# An antibody Fv against a Turicibacter GNAT family acetyltransferase

The target, a GNAT family acetyltransferase from Turicibacter (residues unprefixed): MLQVVNIKQSPIGTEKAIQYIQNVWNHQNQVSQFYDEICHLSLAGDSLNDFYVLVNDEKIIGCCGLIKNDVLKKADRYPWITSLYIDEVYRGRNYGQLLMNHVIHRAQLLGYPKVYLTTGKTDYYRRHGWRELESDLNEKTNKIYYKKLTEQR

The starting Fv (heavy chain H:, light chain L:, each numbered sequentially): VH: QVQLQQSGAELAKPGASVNLSCKASGYTFDYPYDHWVKQRPGQGLEWIGYIWDSFDFVSYNQQFKDKATLTADKSSSTAYMQLSRLTYEDSSVYYCARDPFNFEINDFLMRVWGTGTTVTVSS VL: DVLMTQIPLSLPVSLGDQASISCRSSQNLLLASGNTYLEWYLQKPGQSPKLLIYKVSNRASGVPDRFSGSGSGTDFTLKISRVEAEDLGVYYCFQSSGLIKTFGSGTKLEIK

Co-folded model of the target and the binder:
Amino acid sequence: MLQVVNIKQSPIGTEKAIQYIQNVWNHQNQVSQFYDEICHLSLAGDSLNDFYVLVNDEKIIGCCGLIKNDVLKKADRYPWITSLYIDEVYRGRNYGQLLMNHVIHRAQLLGYPKVYLTTGKTDYYRRHGWRELESDLNEKTNKIYYKKLTEQR
Amino acid sequence: QVQLQQSGAELAKPGASVNLSCKASGYTFDYPYDHWVKQRPGQGLEWIGYIWDSFDFVSYNQQFKDKATLTADKSSSTAYMQLSRLTYEDSSVYYCARDPFNFEINDFLMRVWGTGTTVTVSS
Amino acid sequence: DVLMTQIPLSLPVSLGDQASISCRSSQNLLLASGNTYLEWYLQKPGQSPKLLIYKVSNRASGVPDRFSGSGSGTDFTLKISRVEAEDLGVYYCFQSSGLIKTFGSGTKLEIK
């Protein structure tokens, strides 16, 4: 059965969920102490620093995080979607969108007016209702995008 | 150069509470967090906990979760620790310590230490 | 909580000697990210502690190259190749691989 769960409520255990996410960061060359620490903090209460895993029949096949601040971002822009990953053999089935939608809905329930991310896949995000923020980032041509969550006007 | 200035010595009676402060000066980054460390006379170091104010997180050593309350005021660059229900065992030097957070280094170490605040509990 | 055991508790030396201090953790400190957050601190008499080594083997700024750290998993060592008078004091290992951080019991480096 396919489900998105917070790592605190993972049916295969919190420790295995944390290990999965840390392995993703290792593969993405994001091995700073900031990420190890923020992952541990996601266990410490009802903070804004939540991580989610996509579970298929007791196997973790993807993850995504919703954190207050990213290490390279200014403190006035939050929350951030980070660490979106789907195992290669499960790509192309809209599972990334499933994780993303779950995290966006979580940010909406928490009452945030916007959610942020950085990506190099600019065409995809523009077509899916994300707006590009003026970027001062000089790394890897990545751009900052945001999505309004409480748009009424 | 970041410096941590801690509040002055405290003399208190058993059962009272005290508030210790730790003010950062010189140079700070957007995501500071502060460790607090206890040292009884002639004894080793005990990690009390840390506060990561930008993420609204406080973590405590289990032994101190009912003793210490950590808070911070980002506008004044000051971290605080309240010690409650004091006993003679709380007589110690209390240190604050911080890694001046730098995105290029991104280390969460105790690189800068305050000089310590002595708390004496006596009747 | 992760217990950090230091050996020896007291290490008498003559100046110029090589010194070696052991630290053992009750749990593996290697994270799946590949990081191990083990640190060494020195507290000289009457002073605040000072960071010497971080991430097992990296010397902090201003720390002489006679200090070296090594180890992995649960077993770690701090070595001082030629002890100088300024090296005397109490050495603490510290782990921050978990959410709850812990100090070792301390090793006093003192003159024979």
């Amino acid at each position: 059965m396919l489900q998105v769960v917070n790592i605190k409520q993972s049916p295969i255990g919190t420790e295995k969920a944390i290990q999965y996410i840390q392995n993703v960061w290792n593969h993405q060359n994001q091995v700073s102490q900031f990420y190890d620490e923020i992952c541990h903090l996601s266990l410490a209460g009802d903070s804004l620093n939540d991580f989610y895993v996509l579970v298929n029949d007791e196997k973790i096949i993807g993850c995504c995080g919703l954190i207050k601040n990213d290490v390279l971002k200014k403190a006035d822009r939050y929350p951030w979607i980070t660490s979106l990953y789907i195992d290669e053999v499960y790509r192309g089935r809209n599972y990334g969108q499933l994780l993303m939608n779950h995290v966006i809905h979580r940010a909406q329930l928490l009452g945030y007016p916007k959610v942020y991310l950085t990506t190099g896949k600019t065409d995809y995000y523009r077509r899916h209702g994300w707006r590009e923020l003026e970027s001062d980032l000089n790394e890897k041509t990545n751009k900052i995008y945001y999505k309004k969550l409480t748009e009424q006007r | 150069q970041v410096q941590l200035q801690q509040s002055g010595a405290e003399l208190a009676k058993p059962g009272a509470s005290v508030n210790l402060s730790c003010k950062a000066s010189g140079y700070t980054f957007d995501y500071p967090y502060d460790h607090w460390v206890k040292q009884r006379p002639g004894q080793g170091l005990e990690w009390i906990g840390y506060i990561w104010d930008s993420f609204d997180f406080v973590s405590y050593n289990q032994q101190f979760k009912d003793k210490a309350t950590l808070t911070a005021d980002k506008s004044s660059s000051t971290a605080y620790m309240q010690l409650s229900r004091l006993t003679y065992e709380d007589s110690s030097v209390y240190y604050c310590a911080r890694d001046p957070f730098n995105f290029e280094i991104n280390d969460f170490l105790m690189r800068v230490w305050g000089t310590g605040t002595t708390v004496t509990v006596s009747s | 909580d992760v217990l950090m055991t230091q050996i020896p508790l007291s290490l008498p030396v003559s100046l110029g000697d090589q010194a070696s201090i052991s630290c053992r953790s009750s749990q593996n400190l290697l994270l799946a990210s590949g990081n191990t957050y083990l640190e060494w601190y020195l507290q000289k008499p009457g002073q605040s502690p000072k960071l010497l080594i971080y991430k097992v083997s990296n010397r902090a700024s201003g720390v002489p190259d006679r200090f070296s750290g090594s180890g992995s998993g649960t077993d770690f060592t701090l070595k001082i190749s030629r002890v100088e008078a300024e090296d005397l004091g109490v050495y603490y290992c510290f782990q921050s691989s978990g959410l709850i951080k812990t100090f070792g019991s301390g090793t006093k480096l003192e003159i024979k």

All structures and binding outcomes here are computed predictions rather than measurements.

## CDR-H2, CDR-H3 and the light-chain loops

Q: What does H:F55Q/L:L31A do to the starting design?

A: It is predicted to weaken binding. In the parent, H:F55 in CDR-H2 rests against F34, I38, N49 and N69, and L:L31 in CDR-L1 leans on D36. Both mutations remove hydrophobic surface, which may be the cost, but the mutant cannot be placed reliably on the target. The starting design remains the parent.

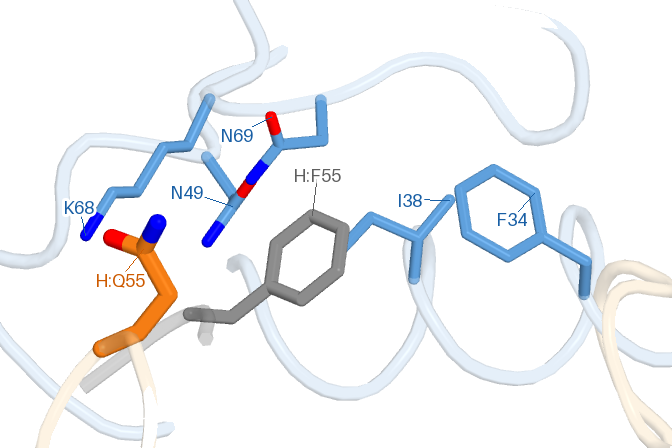
H:F55Q, laid onto the parent's pose near F34, I38, N49 and N69, with the old side chain gray, the new one orange and target residues blue. Each close-up shows one of several predicted models, with close polar atoms joined by dashes; the description keeps to bonds found in a majority of the models.

Q: How does H:N106S/L:S97K fare?

A: Computed binding goes down, and the pair is dropped. H:N106 in CDR-H3 touches and hydrogen-bonds to S32, while the backbone of L:S97 in CDR-L3 bonds to H40. The mutant's position is too uncertain to show what becomes of either contact.

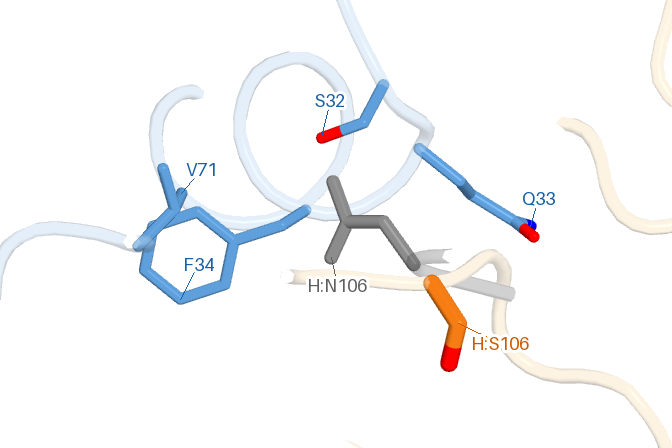
H:N106S near S32, Q33 and F34.

## CDR-H1 and its neighbours

Q: What happens with H:Y33R/H:F55Q?

A: This pair is predicted to boost binding and becomes the parent. H:Y33 in CDR-H1 had no lasting contact, whereas arginine forms a salt bridge with E37, on a target helix. H:Q55 lies against I38 and L41 and hydrogen-bonds to the N69 backbone. The new charge pair is a plausible source of the gain, though neither mutation is tested alone.

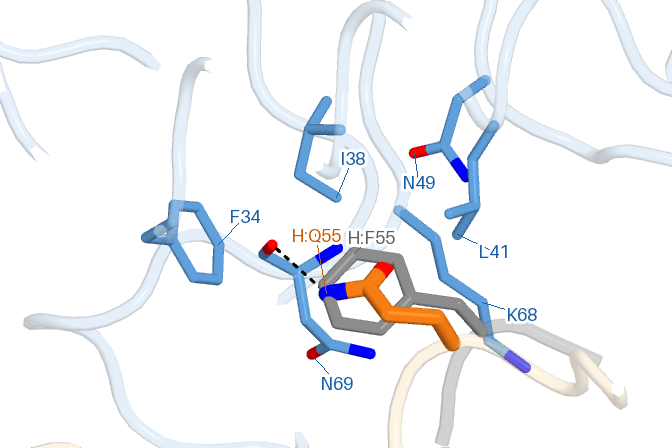
H:F55Q among F34, I38, L41, N49 and N69.

Q: And H:Y31F/H:F103R?

A: These mutations are expected to enhance affinity, and both are kept. H:Y31 touched V71 and hydrogen-bonded to the K73 backbone. Phenylalanine gives up that bond but spreads over N69, V71, K73 and A75, perhaps settling better into this target loop without a hydroxyl to satisfy. In CDR-H3, H:R103 keeps the old ring's contact with L72 but loses V71.

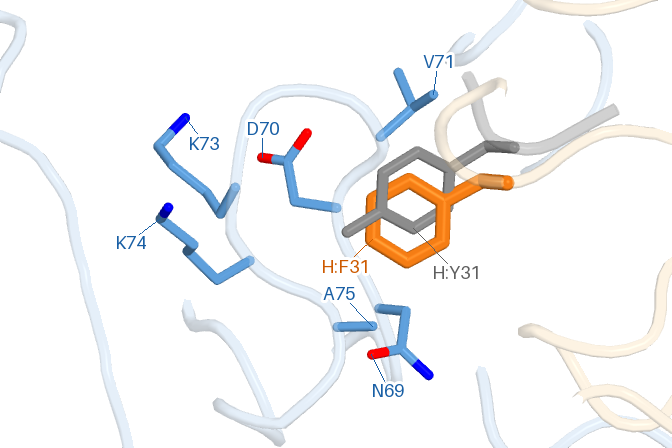
H:Y31F against N69, V71, K73 and A75.

## Around Q33 and D36

Q: What is the effect of H:N106S/L:L31A?

A: It is predicted to diminish binding, so the parent stands. H:N106 touched S32 and made a backbone-to-backbone bond with Q33, while serine only grazes Q33 and F34. L:A31 no longer reaches D36. Nearby, L:N35 loses its hydrogen bond to D36 and L:Y37 its bond to the Q33 backbone. Despite new contacts with D70 and N26, the hold on this helix appears to loosen.

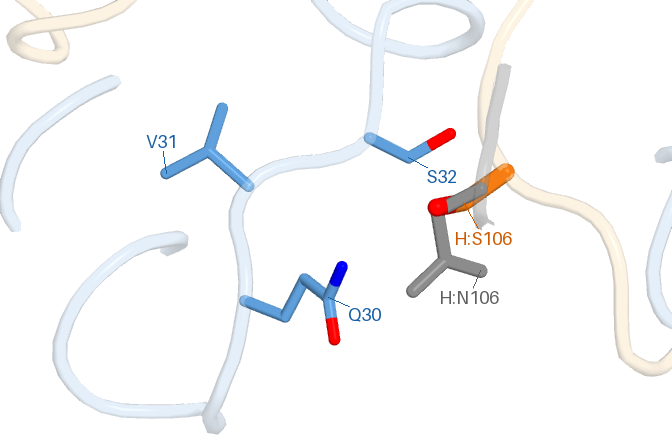
H:N106S beside Q30, V31 and S32.

## The heavy-chain aromatics

Q: Where does H:F57W/H:F101I lead?

A: Computed binding falls sharply, and neither mutation is kept. H:F57 in CDR-H2 lies on L41 and A44, and H:F101 in CDR-H3 bridges F34, V71 and L72. Tryptophan may be too bulky, or isoleucine too small to span that hydrophobic patch, but there is no dependable model of the complex to check.

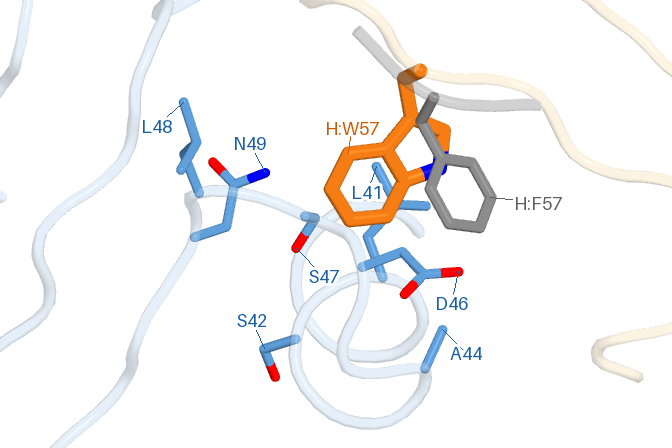
H:F57W, laid onto the parent's pose near L41, A44 and S47.

Q: What about H:F31Y/H:W52F?

A: The pair is expected to reduce affinity greatly and is discarded. It restores the hydroxyl at H:31, beside the N69–A75 loop, and shrinks H:W52, whose broad ring covers F34, E37, I38 and L41. A smaller ring could leave that helix face poorly covered, although the mutant's placement is too doubtful to confirm this.

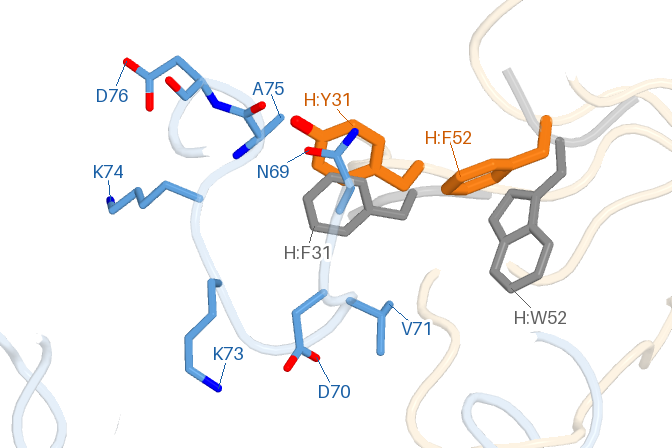
H:F31Y/H:W52F, laid onto the parent's pose, with N69, V71, K73 and A75 drawn.

Q: How does H:S54G/H:F57R compare with the parent?

A: It is predicted to be harmful and is set aside. Glycine preserves the backbone bond from H:54 to N69. Arginine at H:57 still touches L41 but loses A44, and a charged group seems a poorer match for these nonpolar residues. L:L99 gains L41, while H:Q55 slips off L41, H:F101 off F34 and L:S33 off Q22.

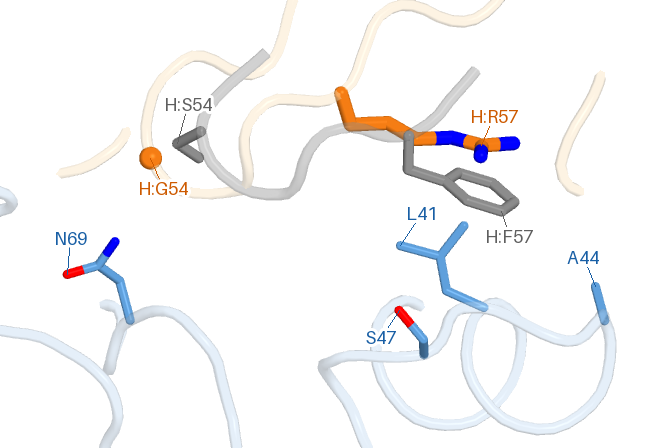
H:S54G/H:F57R near L41, A44, S47 and N69.

## CDR-H3 and the light chain

Q: What comes of H:N102D/H:N106S/L:S96N?

A: The triple mutant is predicted to strengthen binding and takes over as parent. H:102 makes no stable contact before or after, and H:S106 retains asparagine's contacts with S32 and Q33. L:N96 in CDR-L3 still hydrogen-bonds to Q33, now through its own backbone. H:D30 gains A75 and L:L99 gains L41, but CDR-H2 loses its hydrogen bonds to N69 and its salt bridge to K68. These trades do not clearly explain the gain.

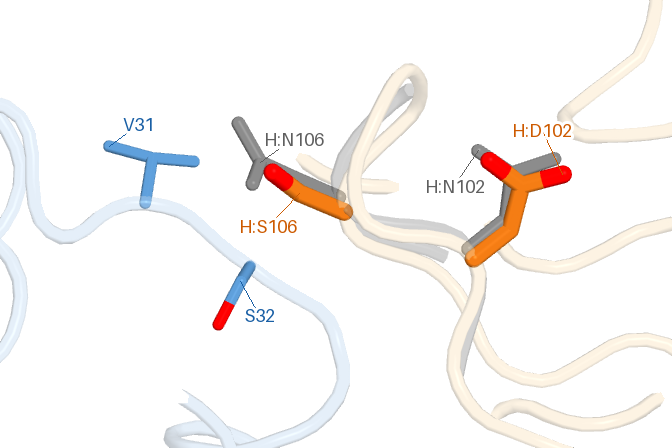
H:N102D/H:N106S, with V31 and S32 drawn.

Q: What does H:D107G/L:L31T change?

A: Computed binding goes down, leaving the parent in place. H:D107 only brushed Q33, and glycine loses even that. Threonine at L:31 merely skims Q22 and D36, where leucine sat against D36. The CDR-H2 bonds to N69 return, but contacts with A75 and S32 fade. Shorter reach at L:31 or a floppier CDR-H3 could be responsible.

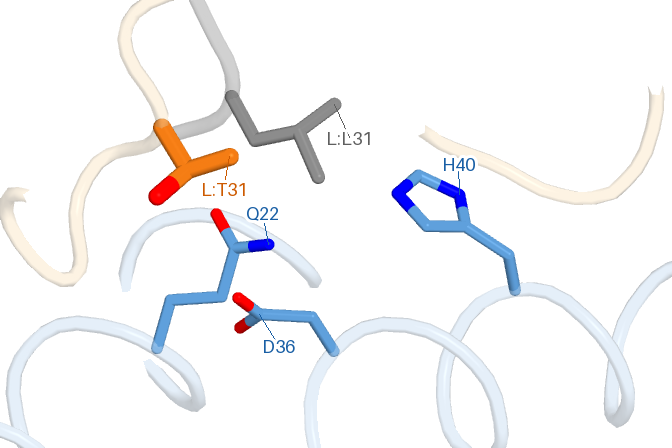
L:L31T near Q22, D36 and H40.

## The E37–L41 helix face

Q: How does H:Y50V/H:F57L/L:L99V turn out?

A: It is expected to reduce affinity and is not carried forward. Valine cannot make the hydrogen bond from H:Y50, in CDR-H2, to E37. H:L57 keeps L41 and adds S47, and L:V99 keeps H40 and L41. Losing a partner for E37 is a likely cost, though H:Q55 also leaves L41 and L:A32 loses a backbone bond to Q22.

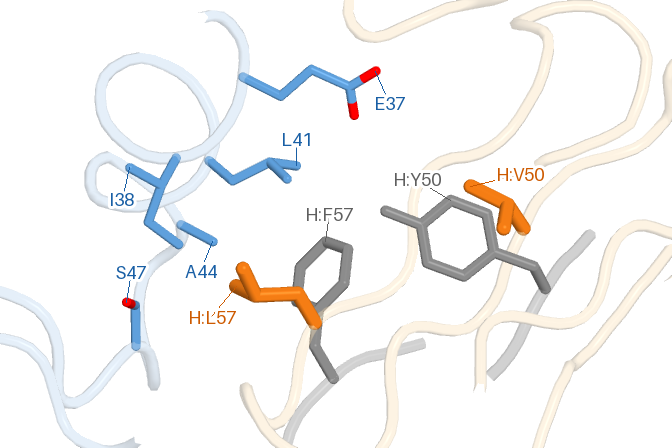
H:Y50V/H:F57L beside E37, I38, L41 and S47.

Q: What follows from H:Y50A/H:F101Y/H:F108V?

A: Binding is predicted to weaken severely, and the parent is retained. Alanine removes the hydroxyl that H:Y50 offers E37. Tyrosine at H:101 adds a polar group near F34, V71 and L72, and valine replaces the H:F108 ring that covers Q33 and F34. Any of these could hurt, and no trustworthy binding geometry emerges to separate them.

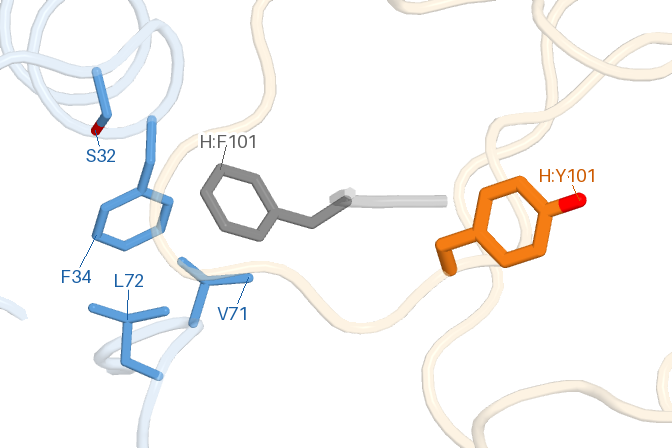
H:F101Y, laid onto the parent's pose near F34, V71 and L72.

## CDR-L2 and CDR-L3

Q: What does L:A60L/L:S97K do?

A: Computed binding goes up, making this mutant the parent. Neither L:60 in CDR-L2 nor L:97 in CDR-L3 holds a contact with the target, before or after. H:F101 even loses F34, and H:S106 its packing on S32 and backbone bond with Q33. The contacts do not account for this result.

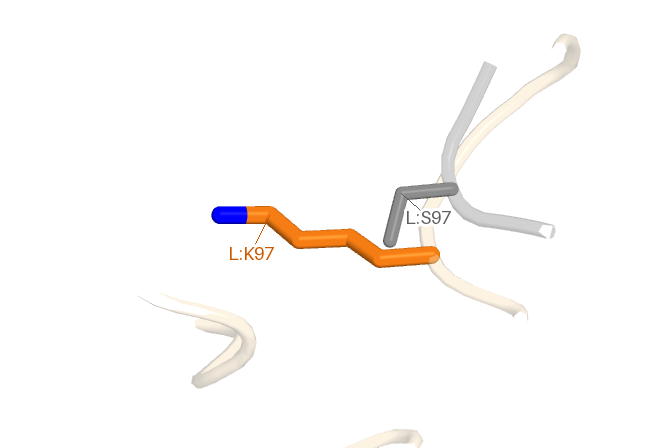
L:S97K, with no target residue close enough to be drawn.

## The N69–A75 loop and the D36 edge

Q: What is the outcome of H:F31Y/H:R103Y?

A: It is predicted to be very harmful and is dropped. H:Y31 keeps phenylalanine's contacts and adds D70, along with hydrogen bonds to the K73 and A75 backbone. H:Y103 still touches L72 but trades arginine's bond to the L72 backbone for one to V71, and H:D30 loses A75. The added bonds do not rescue the mutant, and the loss of arginine's charge or flexibility may matter more.

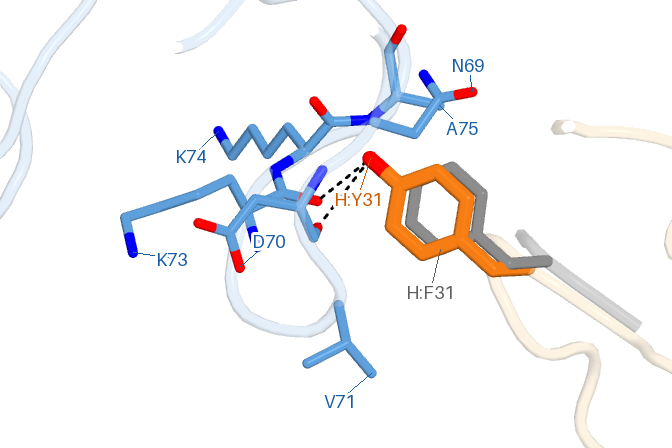
H:F31Y against N69, D70, V71, K73 and A75.

Q: And H:R103W/H:D107G?

A: This pair is expected to reduce affinity steeply, so the parent stays. Tryptophan covers V71 and L72 but lacks arginine's bond to the L72 backbone. H:107 hardly reaches Q33 either way. CDR-L1 gains contacts, while H:F101 loses L72, H:D30 loses A75 and L:L99 loses E37. Arginine appears to suit H:103 better than a ring does, although it is never changed alone.

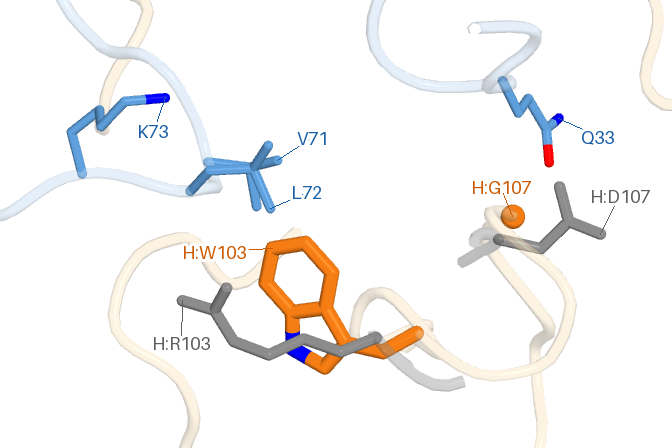
H:R103W/H:D107G near Q33, V71 and L72.

Q: How does H:S106H/L:L31R perform?

A: It is predicted to diminish binding and is not adopted. Histidine at H:106, like serine, only grazes V31 and Q33. L:R31 keeps leucine's contact with D36 and adds a salt bridge to it, plus a hydrogen bond to H40. These favorable-looking contacts leave the decline unexplained, though the cost of stripping water from charged groups may offset them.

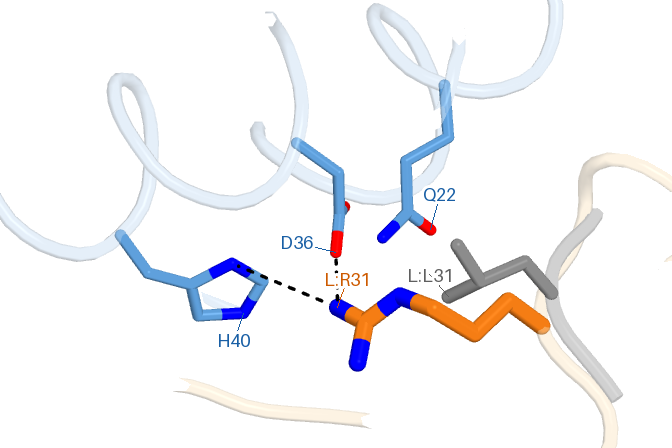
L:L31R beside Q22, D36 and H40.

## The whole interface

The best design carries H:Y31F/H:Y33R/H:F55Q/H:N102D/H:F103R/H:N106S/L:A60L/L:S96N/L:S97K. It is predicted to bind far better than the starting Fv, with a confidently modelled interface.

Its sequence: VH: QVQLQQSGAELAKPGASVNLSCKASGYTFDFPRDHWVKQRPGQGLEWIGYIWDSQDFVSYNQQFKDKATLTADKSSSTAYMQLSRLTYEDSSVYYCARDPFDREISDFLMRVWGTGTTVTVSS VL: DVLMTQIPLSLPVSLGDQASISCRSSQNLLLASGNTYLEWYLQKPGQSPKLLIYKVSNRLSGVPDRFSGSGSGTDFTLKISRVEAEDLGVYYCFQNKGLIKTFGSGTKLEIK

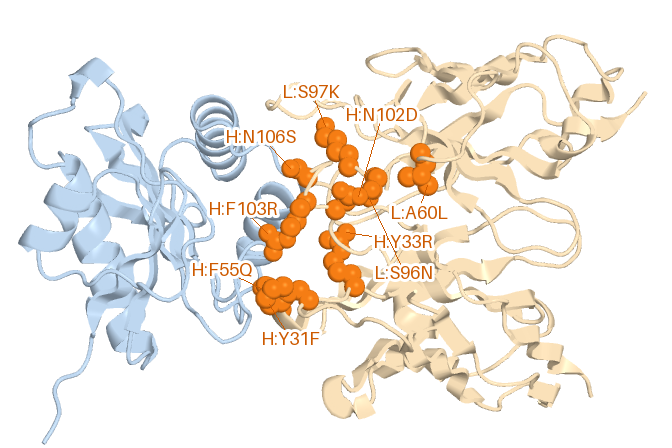
The final complex, with the target pale blue, the binder pale orange and side chains that differ from the start shown as orange spheres.

The predictions favor aromatic cover for the target's hydrophobic helix face: H:W52 on F34, I38 and L41, H:F57 on L41, and H:F108 on Q33 and F34. H:Q55 and L:L99 add packing around L41. The acidic E37 is best served by positive charges and hydrogen-bond donors, here H:R33, L:K101 and H:Y50. On the N69–A75 loop, the favored arrangement is phenylalanine at H:31 and H:101, with H:R103 reaching the L72 backbone. The light chain supplies L:Y37 and L:N96 at Q33, and leucine at L:31 against D36.

The predictions argue against shrinking H:Y50, H:W52 or H:F108, replacing H:F57, H:F101 or L:L31, and putting a ring back at H:103. Every mutation was tested in combination, so these preferences are inferences. Extra hydrogen bonds or salt bridges do not by themselves guarantee better predicted binding.